# A minibinder against a PIN domain-containing protein

The target was a PIN domain-containing protein from Archaea.

Target sequence: MIVIDASSIAKYILREENWEKVRKYLLDKPYSLTLALAEVSNAIWKHYVLYKAISIEEAKLMYEALKRLEEDVITFEPLENYLWDAMNIAISWGIPIYDALYLAQAKKYGKLLTSDKEQWKIAKKLGIKVEYVE

Starting binder sequence: MPELSPAEARRFVRRLRRRARRSARGVRRARRALRRAGGRRRARAELALAIAVARYEIDLLFYVVAYLTYVAPGEDGEEVWDRVDRALN

A model of the two together, with the target as the first chain:
């Protein structure tokens, strides 16, 4: 069982470098948090509005893809289910609650997939099994 | 993935395969259009191809996940992906 965080979901949806390497994890129906839906939506918004890196047609397709992942591929759990454990992690290790939420979920499911180098380093320090897609 | 009877699952999986096949044809059409495009039309053709490729990726992913869920739980997902991708292209 594996948790996928917003960084890897965004990499796949935005077709960032190495996005194809995320596909194999999606085929195993990973878990994530409802927080990731907001984070990935914000990444799409940034690419259209701030960076002007994608067209409106591409942004609409990416958001449709996120909705399809939510419906049939990724199980998004309420972030509230992990808040107590995440707060303990965040306080104990001095890390932001948003990162700690995915680590708490990964403790339950056994492994984290991330594309954020700092999240990967933190997971290793905490002894949480982690895979990294650069 | 919804809970489906065996007959419902077969119909659902077949529908998704047809959708993925349709998207694969869309990629081929967009590639041909790009090869022919020049001048002002080239940027539009590049965008159309990017959209077609992204749509195919999503339709194929959805089909393969449904196939692994309802038809062949336990098969290797990357092997199924490669096999279907070759069959539809």

All structures and binding outcomes described here were predicted by computation, and none was measured.

## The rim of the interface

The first design combined Pro2→His and Arg55→Phe, and the modeled complex suggested much looser binding than for its parent, the starting binder. His2, in the binder's opening loop, lost proline's faint contact with target Asp72. On helix 2, Phe55 rested against target Leu61 but removed a positive charge near target Glu64, and binder Thr69 lost its hydrogen bond to target Lys29. Either substitution could have been responsible.

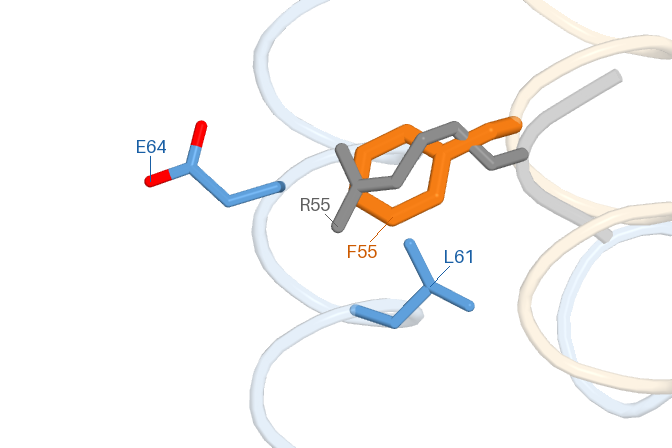
Arg55→Phe beside target Leu61 and Glu64, with the old side chain in gray, the new one in orange and target residues in blue. Only one of the repeated predictions is pictured each time, with dashes for its possible hydrogen bonds; the discussion ignores those that don't recur across predictions.

With Trp81→Tyr on helix 3, the binder was expected to bind about as tightly as the parent. Both rings lay against target Arg23, and tyrosine added a hydrogen bond to it without evident benefit. Tryptophan was retained.

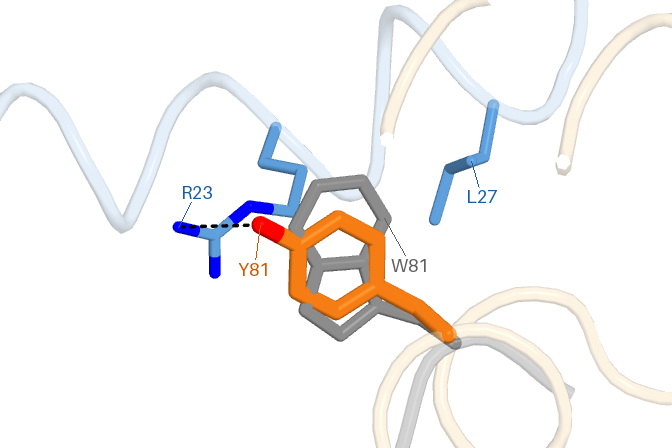
Trp81→Tyr with target Arg23 and Leu27.

## Along the target helix bearing Arg68

The Phe62→His variant, altered on helix 2, was predicted to be a stronger binder than the parent. Histidine preserved the ring's contacts with target Arg68 and Asp72 and added a hydrogen bond to Arg68. Nearby, binder Ile58 reached target Leu69, while binder Leu61 and Val65 reached target Val73. A small polar ring probably suited this charged site better. This design became the parent.

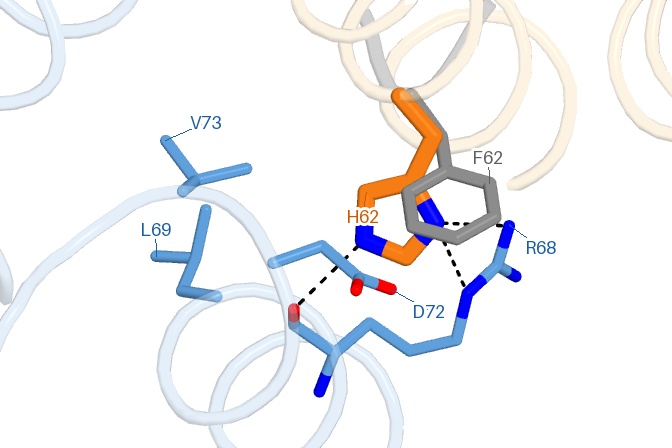
Phe62→His among target Arg68, Leu69, Asp72 and Val73.

According to the model, Ile58→Asp on helix 2 likely diminished binding. Isoleucine had covered target Ala65, Arg68 and Leu69. Aspartate formed a salt bridge with Arg68 but no longer reached Leu69, and binder His62 lost its hydrogen bond. The new ion pair apparently could not repay the cost of placing a charge on a partly nonpolar surface.

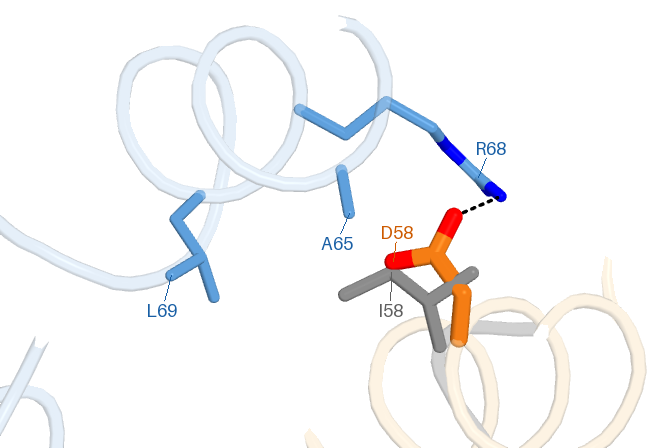
Ile58→Asp facing target Ala65, Arg68 and Leu69.

For Met1→Trp with Val53→His, the prediction was poorer binding. At the binder's amino terminus, tryptophan kept methionine's contact with target Asp72, hydrogen-bonded to that residue's backbone and reached target Lys29. Position 53, on helix 2, only grazed target Arg15 before and after. These contacts did not explain the decline.

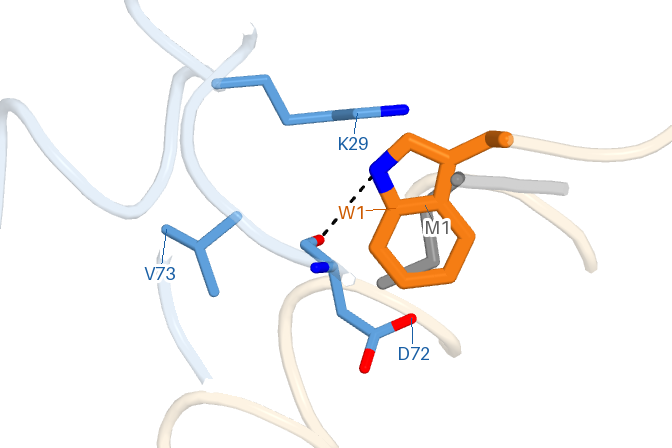
Met1→Trp near target Lys29, Asp72 and Val73.

Modeling suggested that His62→Tyr loosened binding relative to the parent. Tyrosine still lay against target Arg68 and Asp72, but its hydrogen bond went to Asp72 instead of Arg68. Binder Ile58 also parted from target Leu69, and binder Thr69 lost its bond to target Lys29. Both phenylalanine and tyrosine thus trailed histidine, suggesting that the smaller ring or its bond to Arg68 mattered.

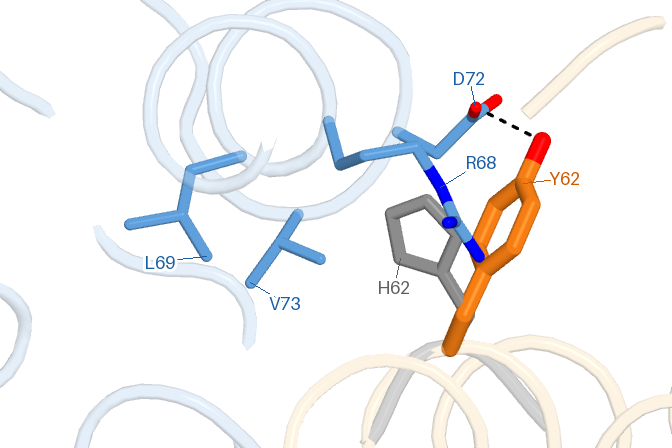
His62→Tyr among target Arg68, Leu69, Asp72 and Val73.

With Ile51→Met on helix 2, binding was expected to remain about as tight. Isoleucine had touched target Leu61, and methionine extended the contact to target Glu57 and Glu58. A nonpolar chain presumably gained little from these acidic neighbors, and the substitution was not kept.

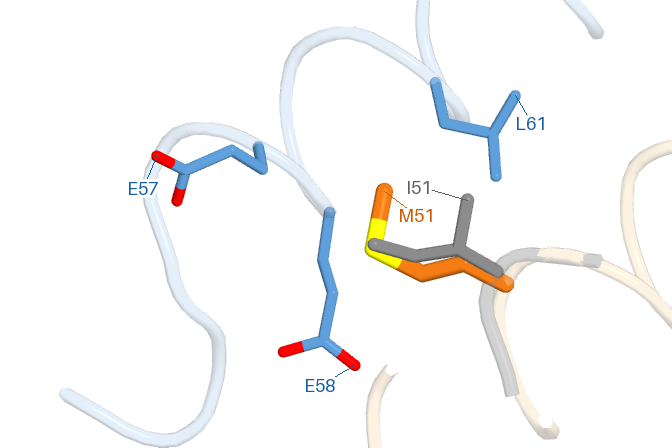
Ile51→Met beside target Glu57, Glu58 and Leu61.

The Ile58→Glu variant was computed to be a far weaker binder than the parent. Like aspartate, glutamate paired with target Arg68 and gave up target Leu69. Both acids also cost binder His62 its hydrogen bond and binder Arg55 its salt bridge to target Glu64. An acid here seemed to disrupt more than it supplied, whatever its length.

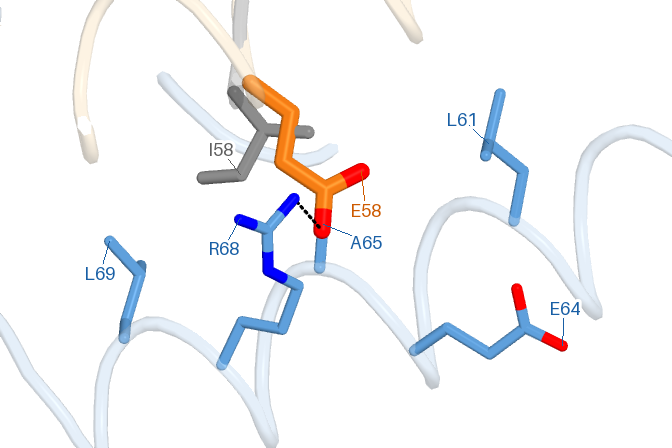
Ile58→Glu with target Glu64, Ala65, Arg68 and Leu69.

## The target surface from Tyr12 to Lys29

In the model, Glu57→Lys together with Ile58→Val likely diminished binding severely. In the parent, binder Glu57 on helix 2 lay against target Tyr12 and Trp19, hydrogen-bonded to Tyr12 and formed a salt bridge with target Arg23. Lysine reversed that charge, while valine shortened the adjacent side chain. The design could not be placed reliably on the target, leaving the new contacts and each substitution's share unknown.

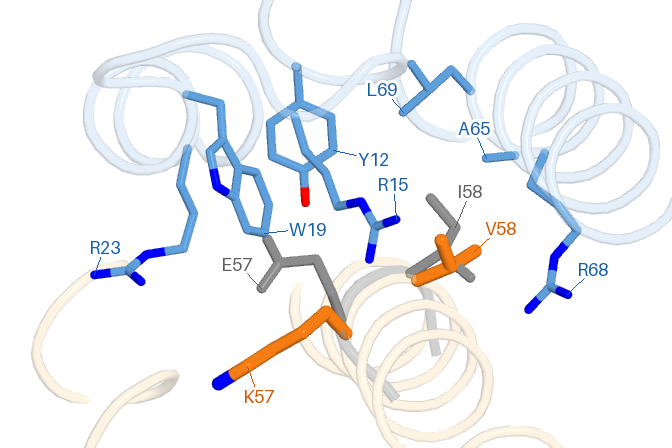
Glu57→Lys and Ile58→Val with target Tyr12, Trp19, Arg23, Ala65 and Arg68.

The computed verdict on Thr69→Ile, late in helix 2, was essentially unaffected binding. Simple packing replaced the hydrogen bond to Lys29 in a target loop, and binder Val65 lost contact with that lysine. The bond therefore appeared dispensable, although threonine stayed in the parent.

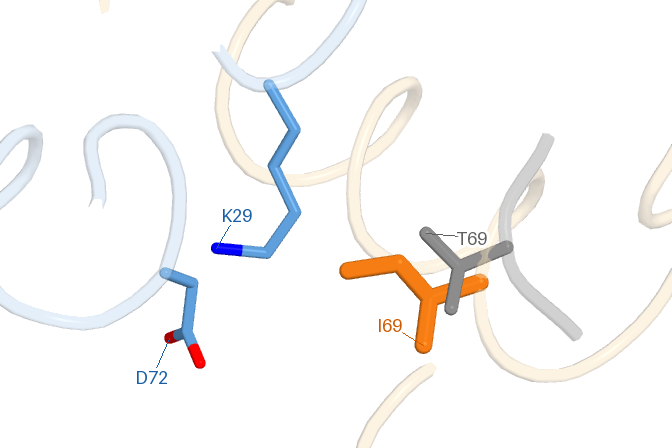
Thr69→Ile near target Lys29 and Asp72.

The modeled complex for Leu47→Ile with Leu61→Phe, both on helix 2, suggested much looser binding. Binder residue 47 lost its contact with target Glu58. Binder Leu61 had nestled among target Tyr12, Leu26, Leu27 and Val73; phenylalanine left Tyr12 and reached target Arg23 and Leu69. Binder Glu57 also stopped packing against Tyr12. The larger ring may have distorted the fit, but its effect was not isolated.

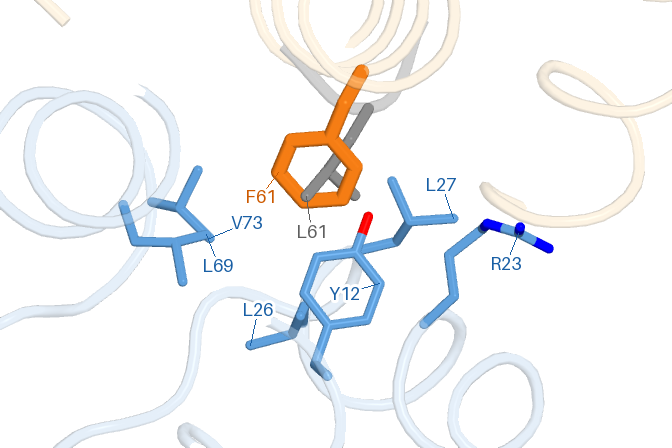
Leu61→Phe among target Tyr12, Arg23, Leu26, Leu27, Leu69 and Val73.

With Glu57→Arg, the binder was expected to bind far less tightly. Arginine still touched target Trp19, but forfeited the bonds to target Tyr12 and Arg23 and brought a positive charge close to target Arg15. Binder Glu78 paired with Arg23 instead, apparently without making up the loss.

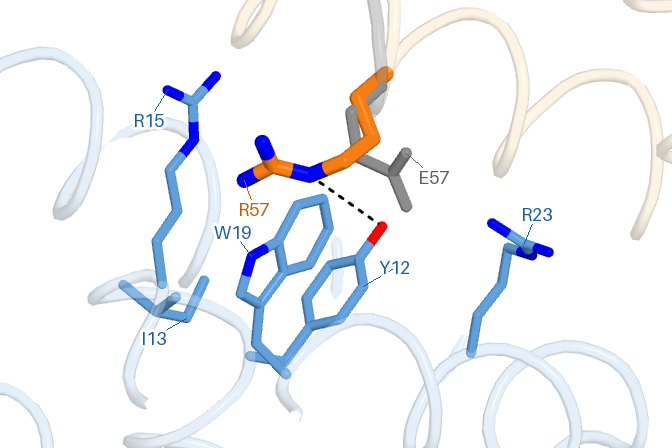
Glu57→Arg facing target Tyr12, Arg15, Trp19 and Arg23.

The design carrying Glu57→Val and Leu68→Ile was predicted to be much the weaker binder. Valine retained only the contact with target Trp19, while binder residue 68, on helix 2, merely brushed target Leu27 in either form. The missing carboxylate was the likelier cause, though the two substitutions were not separated.

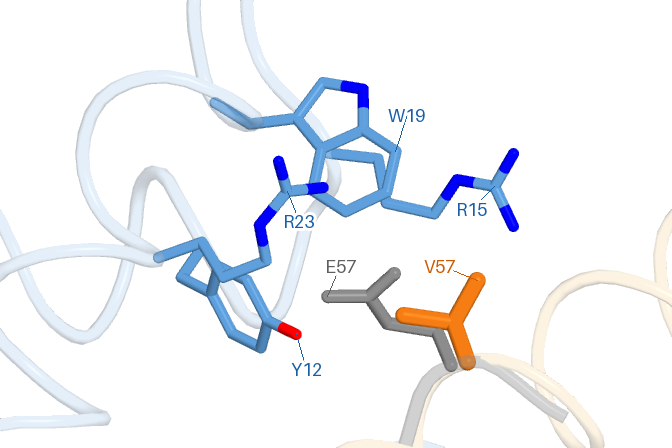
Glu57→Val facing target Tyr12, Arg15, Trp19 and Arg23.

By the model's account, Glu57→Ile alone likely diminished binding greatly. No dependable arrangement of the complex emerged, but isoleucine could supply neither glutamate's hydrogen bond to target Tyr12 nor its salt bridge to target Arg23. Removing the acid thus seemed damaging even without charge reversal.

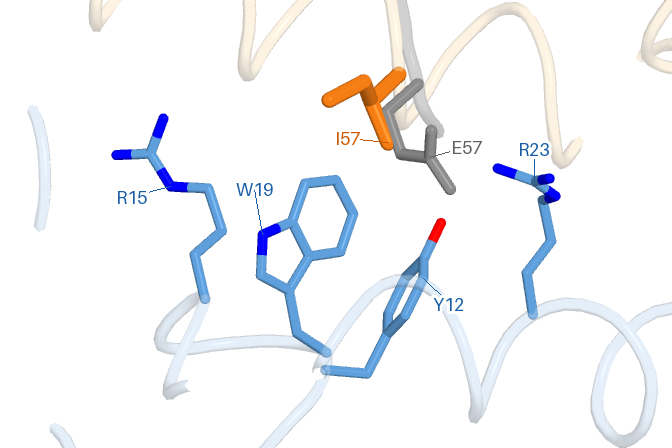
Glu57→Ile with target Tyr12, Arg15, Trp19 and Arg23.

For Phe12→Lys combined with Glu57→Ile, the forecast was poorer binding than the parent's. Binder Ile57 touched only target Trp19. On helix 1, Lys12 formed a salt bridge with target Asp72, which phenylalanine had scarcely reached. The decline was smaller than with Glu57→Ile alone, so the lysine may have compensated in part. Neither substitution was kept.

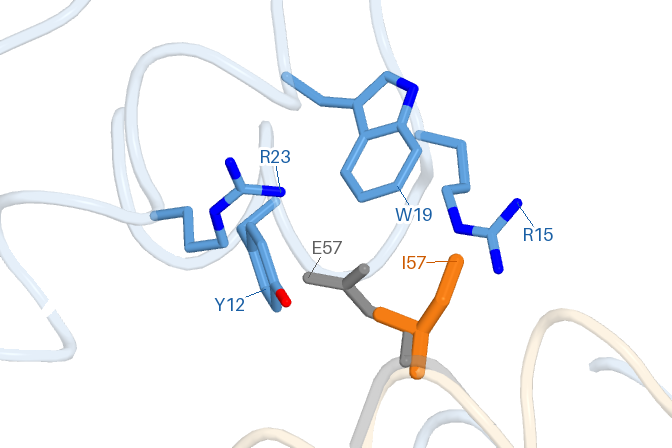
Glu57→Ile in the paired design, with target Tyr12, Arg15, Trp19 and Arg23.

## The acidic edge and the nonpolar center

Modeling suggested that Glu46→Arg with Ile58→Leu, both on helix 2, left binding about the same. Binder residue 46 made no lasting contact with the target in either form. Leu58 stayed against target Ala65 and Arg68, though not Leu69. Since the acids had lost Leu69 too, their penalty probably owed more to charge than to that contact. The parent was unchanged.

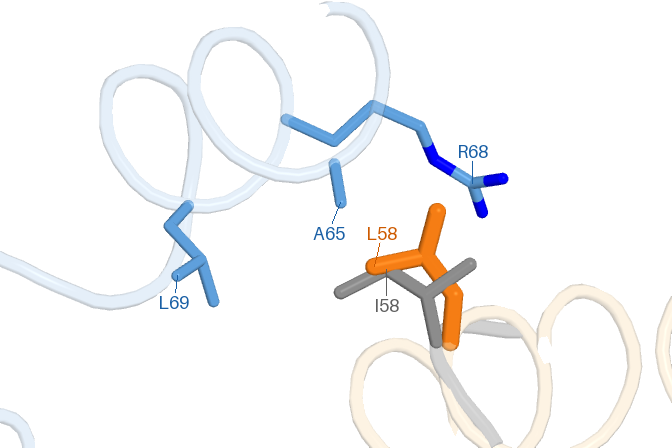
Ile58→Leu facing target Ala65, Arg68 and Leu69.

With Ala50→Glu on helix 2, the binder was expected to hold about as tightly as before. Alanine had hardly reached target Glu58, and glutamate placed a like charge near it. Solvent may have screened the repulsion. This substitution was not carried forward.

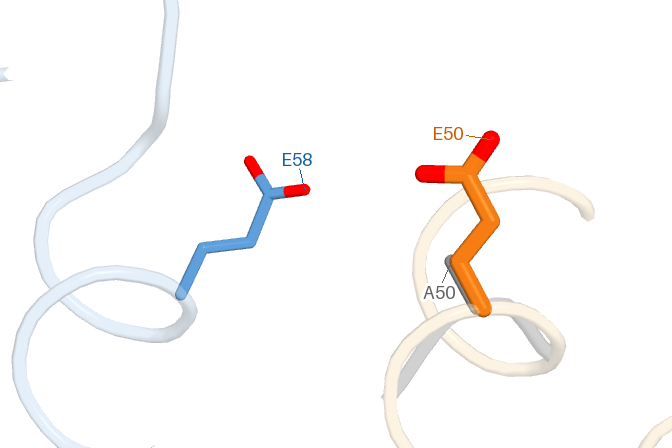
Ala50→Glu beside target Glu58.

The design combining Ala50→Arg and Ile58→Leu was predicted to be stronger than the parent. Binder Arg50 formed a salt bridge with target Glu58, while binder Arg44 paired with target Glu57 and binder Ile51 settled against that same residue. Leu58 again covered target Ala65 and Arg68. Because leucine had brought no gain alongside Glu46→Arg, charge pairing at the acidic edge was the likelier source, although Arg50 was never examined alone. Both substitutions passed into the new parent.

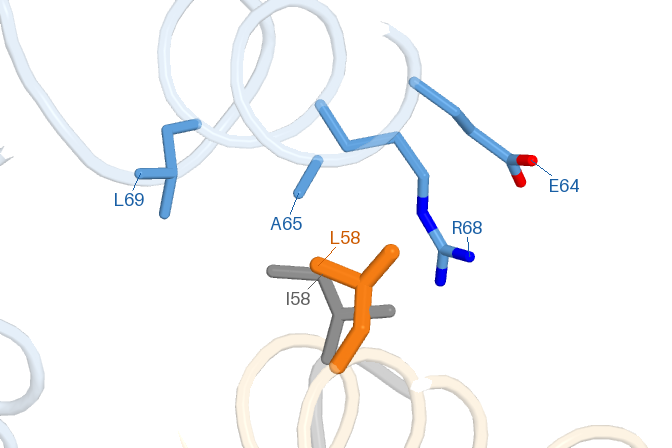
Ile58→Leu with target Glu64, Ala65, Arg68 and Leu69.

The predicted result of Leu61→Ser was far poorer binding. The binder's leucine had fitted against target Tyr12, Leu26 and Leu27, whereas serine only skimmed target Tyr12, Arg23 and Leu27. The small polar side chain probably left this hydrophobic site unfilled, and leucine was retained.

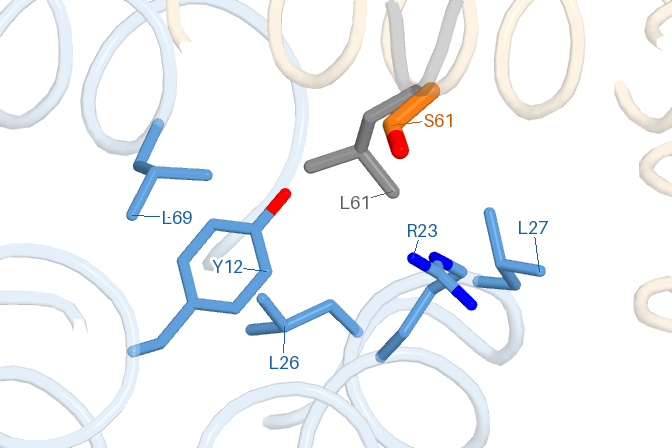
Leu61→Ser among target Tyr12, Arg23, Leu26, Leu27 and Leu69.

## The whole interface

The best design carried Ala50→Arg, Ile58→Leu and Phe62→His. Its interface was modeled with confidence, and its predicted binding was far better than that of the starting binder.

Final binder sequence: MPELSPAEARRFVRRLRRRARRSARGVRRARRALRRAGGRRRARAELALRIAVARYELDLLHYVVAYLTYVAPGEDGEEVWDRVDRALN

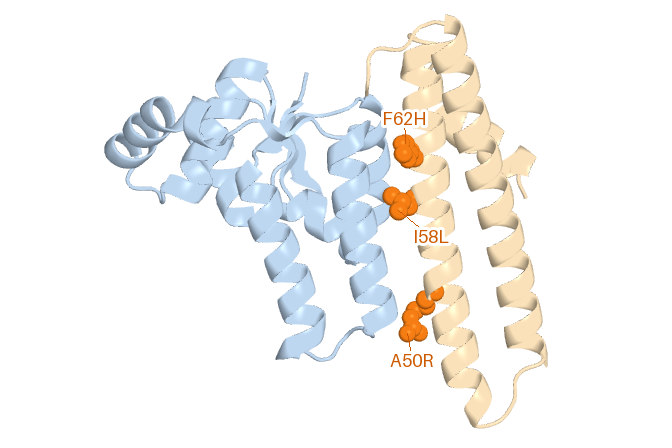
The final complex, with the target in pale blue, the binder in pale orange and the side chains that differ from the start as orange spheres.

The predictions favored an interface carried by binder helix 2. They called for glutamate at position 57 to engage target Tyr12 and Arg23, and leucine at 61 to cover target Tyr12, Leu26 and Leu27. Isoleucine or leucine at 58 suited target Ala65 and Arg68, and histidine was the best ring tried at 62, beside target Arg68 and Asp72. Arginine at 50 probably helped by complementing target Glu58. Binder positions 51, 69 and 81 tolerated the alternatives tried, without gain.

The predictions argued against basic or nonpolar residues at binder position 57, acids at 58, larger rings at 62, and serine or possibly phenylalanine at 61. An added salt bridge or hydrogen bond appeared to improve on the parent only when the central packing and polar contacts were preserved.